# Mutating a nanobody against a NifU-like protein

The target was a bacterial NifU-like protein involved in Fe-S cluster formation.

Target sequence: MTNNTPSENSPRPPEDDPLFGRMNDPTAAAVIKGGCGDEMEFYLYIQNDRIVDIRYYTEGCDNTRASAQAVARRAKGLAITDALAISAGDIIRSGECDPAAGRHCAILAVTTFYRAVADYLLMP

Starting nanobody, numbered sequentially along the chain: QVQLVETGGGLVQPGGSLRLSCTASGFTVSSGLMTWYRQAPGKQRELVAVIFGQFDVTNYTDSVRGRFTISRDNTKNMVYLQMNSLKPEDTAVYYCNVYGSDSWGQGTQVTVSS

Predicted starting complex, target first:
């Protein structure tokens, strides 16, 4: 039984978020299990070094879902070199996740996204 | 203008080690997607290793994974490639660069031969 209620300042991403979910046949993907036990998945479809589509999946808490959504919304449409500007600090400062309780979640989301980019760059 | 100067290459026996260095100017190493490439005679330049992001995320091509380590020193604006357990197939000119740049340095020759 969970007794966690999302606060008004840390909204749960809507169930109908078009970026939530797994992607069939992605260009690159990564999965990382964070220190808090939450697992983060990112799926990238990349053409000409541009992130044409991106999906995230997590069964983690509201901060983890909000952090992943924040990364995915920033990354979609960007060249991978521009996506380097996506930072955990900016996600925390924006209020998209709880600045105290969500710090690890923002770090997990950005790190998992960067891992997927790194895997794209070195794919045979 | 981006300029890269690679050093540290040389002749080494199989199983040996070398550390390559890359001095960057016209660009801040900490802000870039930093790379090492290599080019053997008659072959296309291939990406070997990458390092980027606020957490120094790295990756390697399969043929060097576990033997090579990319790192960077942001205070010196330098990138490194530590190469251990070298094999003859690692023989190539090695280049560093920032991803997406067409400005290449002279590279540094690594030759692995008995």
């Amino acid at each position: 039984m969970t007794n966690n209620t999302p606060s008004e300042n840390s909204p749960r991403p809507p169930e109908d978020d078009p970026l939530f979910g797994r992607m069939n046949d992605p260009t690159a993907a990564a999965v990382i299990k964070g220190g808090c036990g939450d697992e983060m998945e990112f799926y990238l479809y990349i053409q000409n070094d541009r992130i044409v589509d991106i999906r995230y999946y997590t069964e983690g808490c509201d901060n983890t879902r909000a952090s992943a959504q924040a990364v995915a919304r920033r990354a979609k449409g960007l060249a991978i070199t521009d996506a380097l500007a996506i930072s955990a600090g900016d996600i925390i400062r924006s209020g998209e996740c709880d600045p105290a309780a969500g710090r690890h979640c923002a770090i997990l989301a950005v790190t998992t996204f960067y891992r997927a980019v790194a895997d794209y760059l070195l794919m045979p | 203008q981006v300029q890269l100067v690679e050093t540290g290459g040389g002749l080494v026996q199989p199983g040996g080690s070398l550390r390559l260095s890359c001095t960057a100017s016209g660009f801040t190493v900490s802000s870039g997607l930093m790379t090492w490439y290599r080019q053997a005679p008659g072959k296309q330049r291939e990406l070997v290793a990458v390092i980027f992001g606020q957490f120094d995320v790295t990756n390697y091509t399969d043929s060097v994974r576990g033997r090579f380590t990319i790192s960077r020193d942001n205070t010196k604006n330098m990138v490194y490639l530590q190469m251990n357990s070298l094999k003859p197939e690692d023989t190539a000119v090695y280049y560093c660069n920032v991803y997406g740049s067409d400005s290449w340095g002279q590279g540094t020759q690594v030759t692995v031969s008995s």

All structures and effects on binding described here were inferred by computation, not observed in experiments.

## 1. G32F+F55H

In the starting design, the first reference, binder G32 in CDR1 grazed target L84, while F55 in CDR2 lay against target I107 and V110. The mutant was predicted to be severely damaging. No reliable binding pose emerged. Polar histidine may have suited the hydrophobic patch poorly, or phenylalanine may not have fitted in place of glycine.

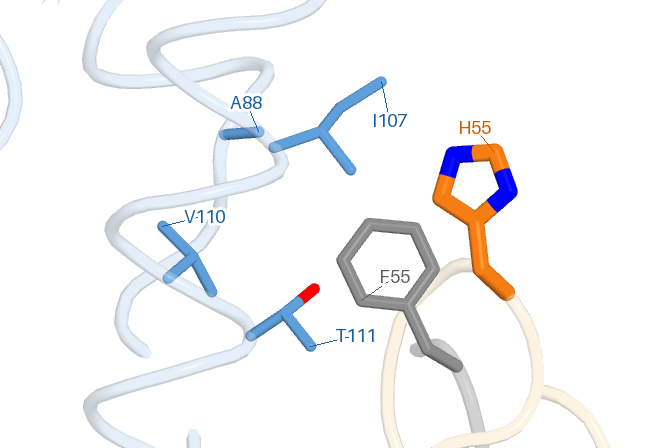
F55H near target I107 and V110, with the old side chain gray, the new one orange and target residues blue. Each close-up shows one of several predicted models, with close polar atoms joined by dashes; only those that persist from model to model count as bonds in the text.

## 2. G53V+V57I

In CDR2, G53 brushed target Y114, and V57 rested on target Y114 and R115. The modelled interaction got weaker. I57 also reached target T111, but V53 found no stable partner, and binder L33 and V50 lost target L121. The added bulk may have shifted the loop.

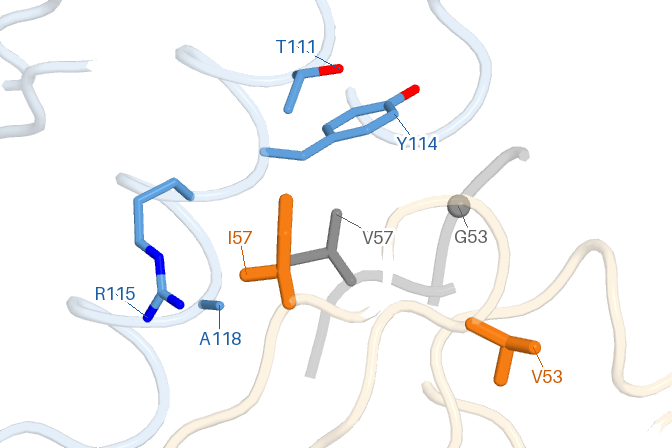
G53V+V57I beside target T111, Y114 and R115.

## 3. Y99W

Y99 in CDR3 hydrogen-bonded to target D49 and also contacted target I80 and L121. Tryptophan was computed to be highly unfavorable. It stayed against D49 and L121, but traded I80 for target T81 and lost the hydrogen bond. The larger ring, lacking a hydroxyl, probably fitted this site less well.

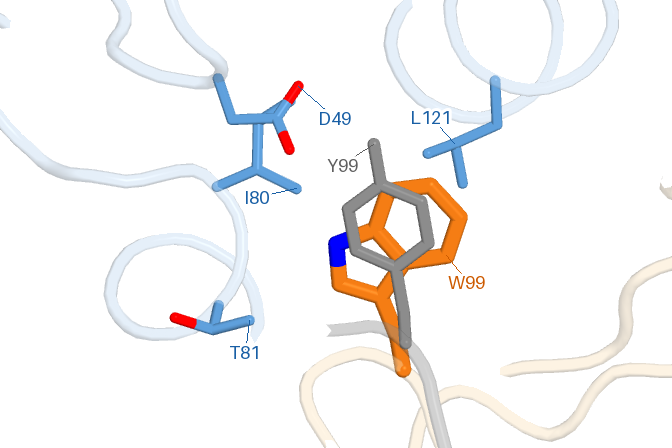
Y99W among target D49, I80, T81 and L121.

## 4. V50F

V50 in CDR2 sat against target L121 and L122. The mutant was a far poorer predicted binder. It could not be placed with confidence, perhaps because these helical leucines left too little room for a ring.

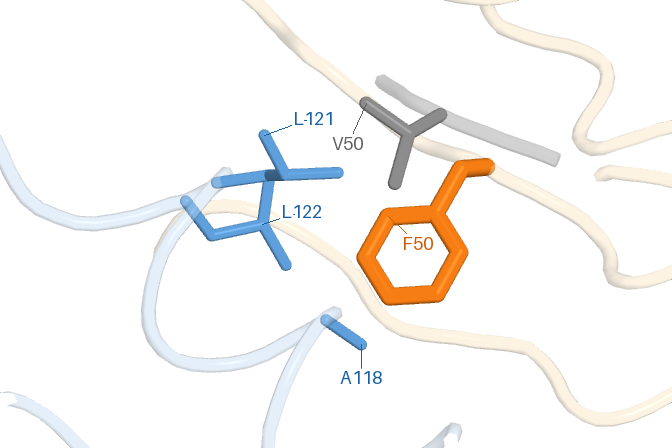
V50F facing target A118, L121 and L122.

## 5. S31N+L33F

In CDR1, S31 skimmed target L84 and L33 met target L121. The pair was predicted to be strongly deleterious. N31 made no lasting contact. F33 touched both leucines, while binder V50 lost L121 and binder F52 lost target L84 and V117, suggesting that the new ring crowded its neighbors.

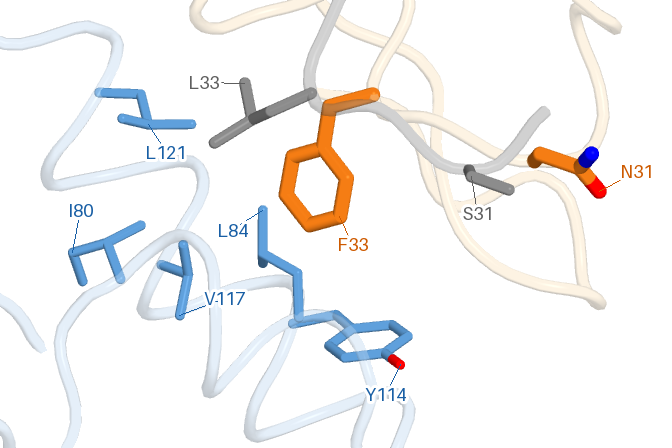
S31N+L33F with target L84, V117 and L121.

## 6. N59Y

N59 in CDR2 hydrogen-bonded to target D119 and the backbone of target A118, and also touched target L122. With tyrosine, the modelled interaction got much weaker. No dependable pose was found. A large ring probably could not reproduce the compact amide's bonds to the helix.

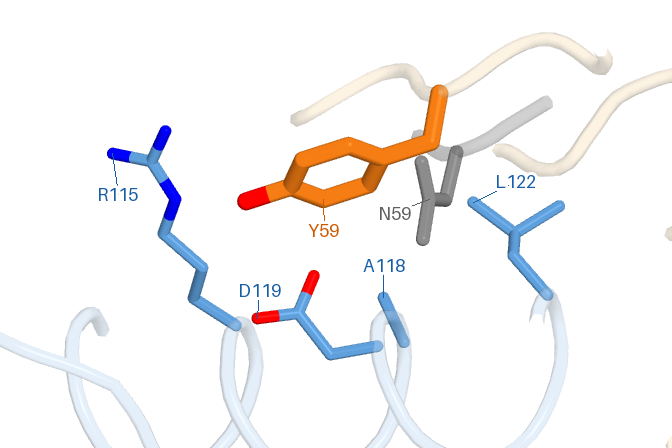
N59Y beside target A118, D119 and L122.

## 7. L33F

Binder L33, which contacted target L121, was now mutated alone. The change was computed to be very unfavorable. F33 lay on target L84 and A118 instead, and binder V50 and F52 lost the same contacts as in mutant 5. Phenylalanine thus did harm without S31N, plausibly through crowding.

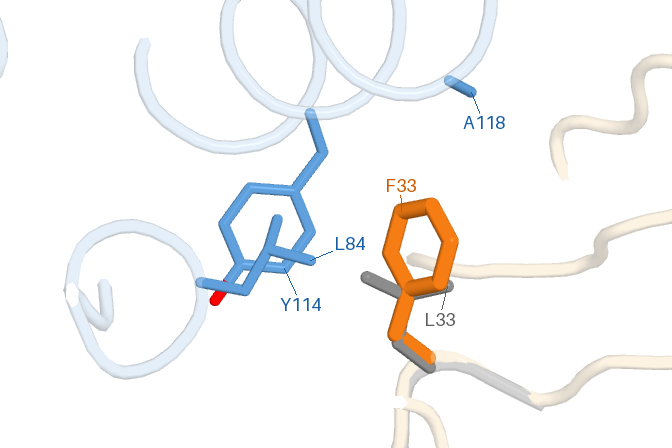
L33F near target L84, Y114 and A118, with the old binder overlaid on the new pose.

## 8. L33Y+Y99I

Binder L33 and Y99 shared target L121, and Y99 also engaged target D49 and I80. Replacing both gave a much poorer predicted binder. Its pose was uncertain, so either a ring at 33 or the missing ring at 99 could have been responsible.

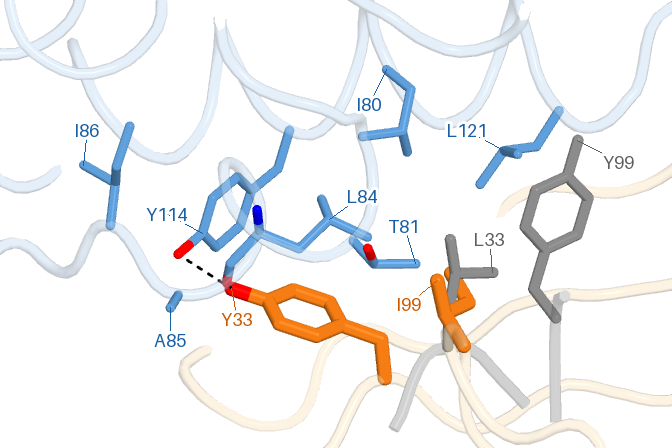
L33Y+Y99I around target I80, L84 and L121.

## 9. L33V+V50A

Binder L33 and V50 both leaned on target L121, with V50 also reaching target L122. Shortening them together was predicted to be highly damaging. No convincing complex formed in the model, possibly because too little hydrophobic surface remained to cover these leucines.

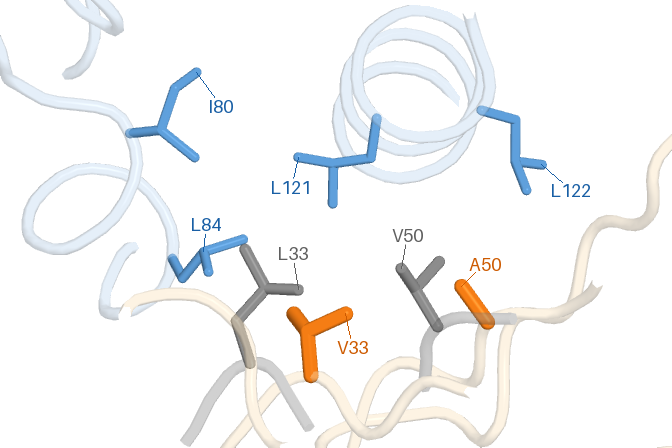
L33V+V50A opposite target L84, L121 and L122.

## 10. S31I

Binder S31 made only glancing contact with target L84. Isoleucine was computed to be unfavorable. It had no consistent partner on the target, and the contacts did not explain the decline.

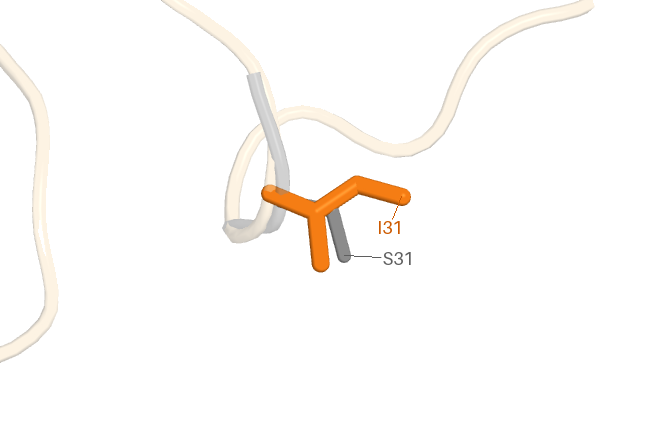
S31I, with no target residue close enough to be drawn.

## 11. L33N+Q54E

Binder L33 touched target L121, while Q54 in CDR2 lay against target loop residue S87 and hydrogen-bonded to the backbone of neighboring A88. The pair was predicted to be advantageous, and this mutant replaced the starting design as the reference.

N33 settled against target L84 and hydrogen-bonded to its backbone, whereas E54 only grazed A88. Among other shifts, binder F52 gained target L121 as V50 lost it, and binder N59 lost its bond to target A118. A small amide pairing with exposed backbone offered a plausible explanation, but neither mutation was tested alone.

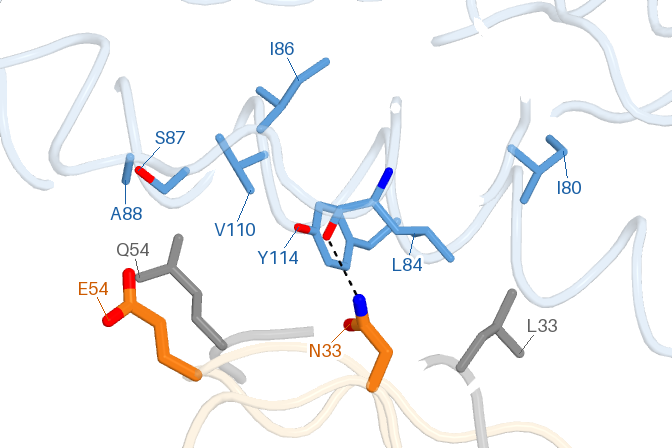
L33N+Q54E alongside target L84, S87 and A88.

## 12. Y99R

In the new reference, binder Y99 nestled among target I80, T81, L84 and L121. Arginine made the modelled interaction far weaker. No trustworthy pose remained. A flexible, charged side chain was probably a poor match for this largely hydrophobic patch, despite target D49 nearby.

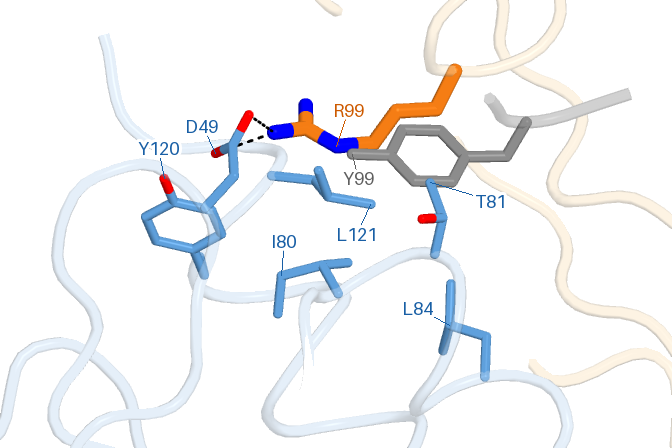
Y99R among target D49, I80, L84 and L121.

## 13. N33Y

Binder N33 contacted target L84 and bonded to its backbone. Tyrosine was predicted to be severely deleterious. Yet it bonded to the backbone of target I80 and touched target T81, L84, V117 and L121. These broader contacts did not explain the result, although it matched the other aromatic mutations at 33.

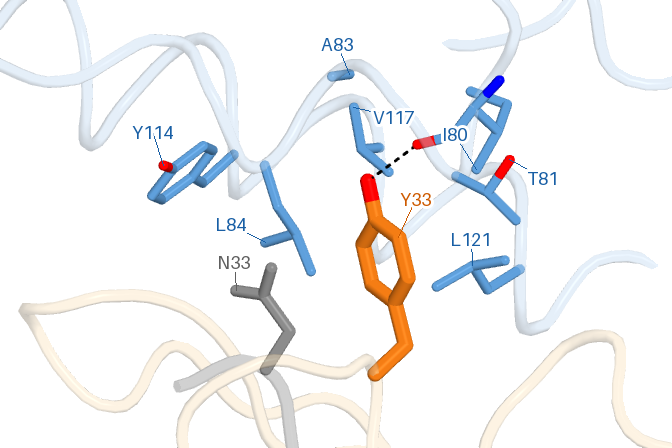
N33Y surrounded by target I80, L84, V117 and L121.

## 14. V57E+Y99L

Binder V57 rested on target T111, Y114 and R115, and binder Y99 on target I80, T81, L84 and L121. The combination was computed to be strongly unfavorable. The pose shifted: E57 formed a salt bridge with R115 but left its other partners, L99 kept only L84, and binder N33 came away from L84. The charge pair apparently could not offset the lost packing.

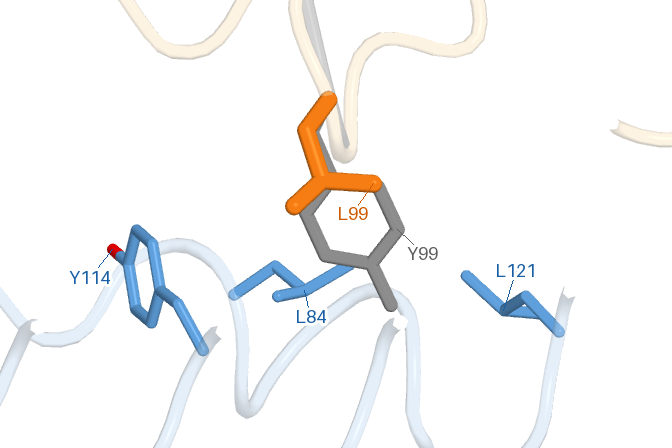
Y99L near target L84, Y114 and L121, with the old binder overlaid on the new pose.

## 15. F52L

F52 in CDR2 spanned target L84, Y114, A118 and L121. Leucine was predicted to be beneficial and joined L33N+Q54E in the reference. L52 gave up L84 but kept the rest. Binder E54 now met target S87 and bonded to the backbone of target A88, while binder F55 gained target V110. A smaller hydrophobic side chain that still reached L121 may have let CDR2 seat more closely.

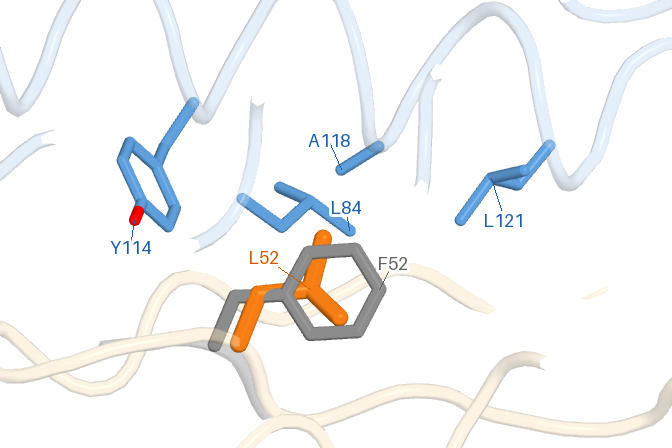
F52L against target L84, Y114, A118 and L121.

## 16. N33S+L52V

Binder N33 bonded to the backbone of target L84, and binder L52 covered target Y114, A118 and L121. The result was a far poorer predicted binder. S33 touched L84 without the hydrogen bond, and V52 lost L121. Both side chains may have been too short, although their effects were not separated.

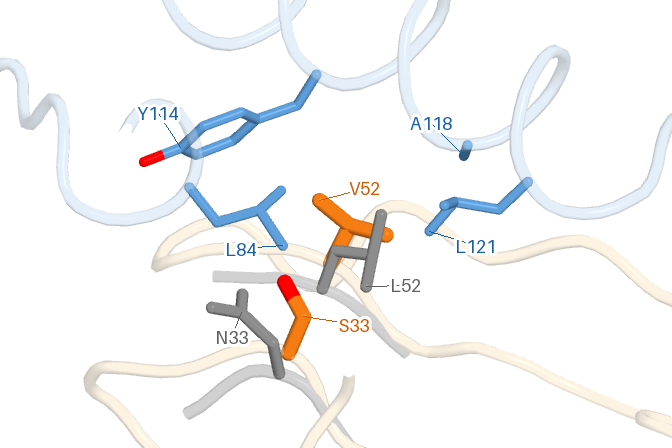
N33S+L52V beside target L84, Y114, A118 and L121.

## 17. G53V+V57L

Binder G53 lightly touched target Y114, while binder V57 lay across target Y114 and R115. The modelled interaction became much weaker. V53 had no persistent contact, L57 kept only R115, binder N33 lost its hydrogen bond, and binder L52 lost target A118. As in mutant 2, replacing glycine may have distorted CDR2, but position 57 changed both times too.

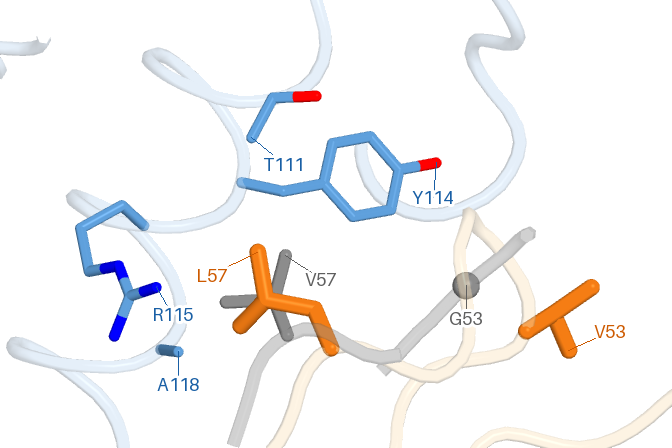
G53V+V57L near target Y114, R115 and A118.

## 18. E54T+G100Q

Binder E54 engaged target S87 and the A88 backbone, and G100 in CDR3 just reached target T81. These mutations were computed to be unfavorable. T54 lost its hold on the loop, Q100 merely brushed target D49 and T81, and binder F55 lost target V110. Threonine was perhaps too short, with glutamine offering little in return.

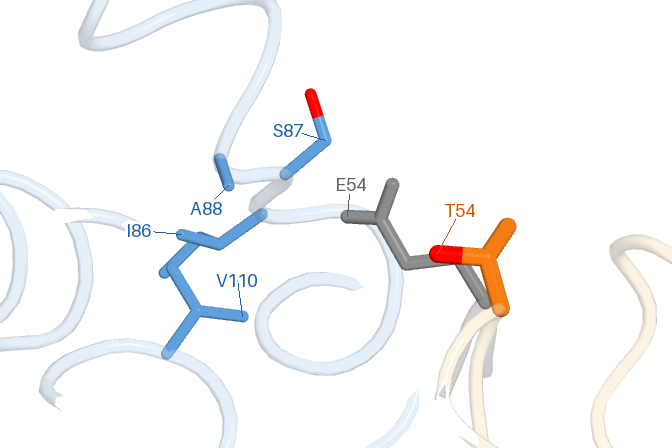
E54T facing target S87, A88 and V110.

## 19. V57Y

Binder V57 sat on target Y114 and R115. Tyrosine was predicted to be very damaging. It exchanged Y114 for target A118, and the hydrogen bonds from binder T58 to R115 and binder N59 to A118 disappeared. The ring probably pushed this stretch of CDR2 away from the helix.

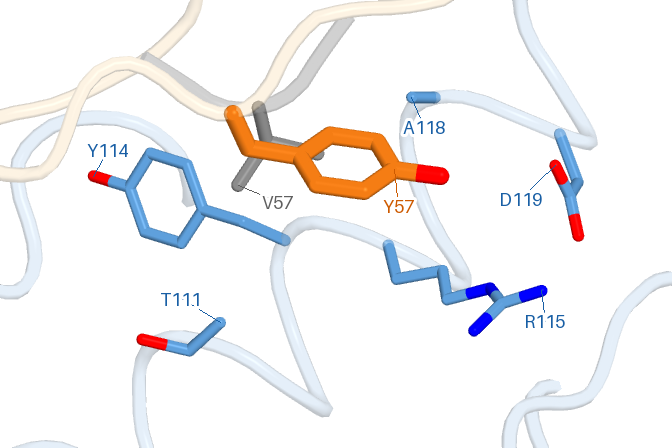
V57Y beside target Y114, R115, A118 and D119.

## What this target wants from a binder

The best design was mutant 15, carrying L33N+F52L+Q54E. It was a far better predicted binder than the start, with a confidently modelled interface.

Final sequence: QVQLVETGGGLVQPGGSLRLSCTASGFTVSSGNMTWYRQAPGKQRELVAVILGEFDVTNYTDSVRGRFTISRDNTKNMVYLQMNSLKPEDTAVYYCNVYGSDSWGQGTQVTVSS

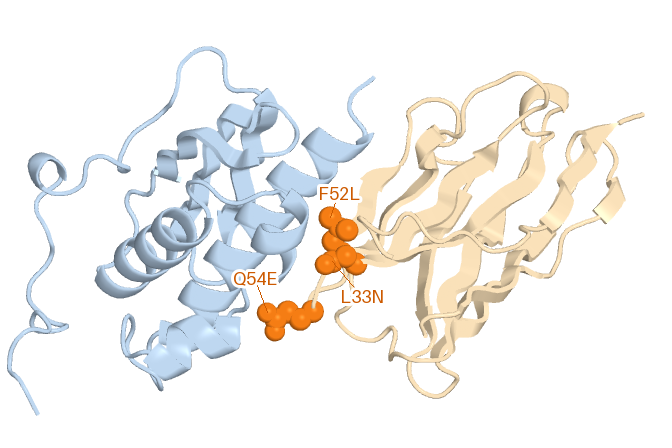
The whole final complex, with the target pale blue, the binder pale orange and side chains that differ from the start as orange spheres.

The predictions favored moderately sized hydrophobic side chains along the target's helical face: binder L47, V50 and L52 over target A118, L121 and L122, and binder V57 on target Y114 and R115. Binder aromatics flanked these, with F55 on target A88, I107 and V110, and Y99 on target I80, T81, L84 and L121.

They also favored polar side chains able to reach the target's backbone: binder N33 to L84, E54 to A88 and N59 to A118. N59 additionally bonded to target D119, and the backbone of binder T58 to target R115.

The models argued against aromatic rings at binder positions 33, 50, 57 and 59, and against every mutant that replaced Y99. Valine at 53 and the shortened pairs L33V+V50A and N33S+L52V also fared poorly, though these mutations were only tested in combination. Overall, predicted binding appeared to depend more on side chains of fitting size than on added bulk.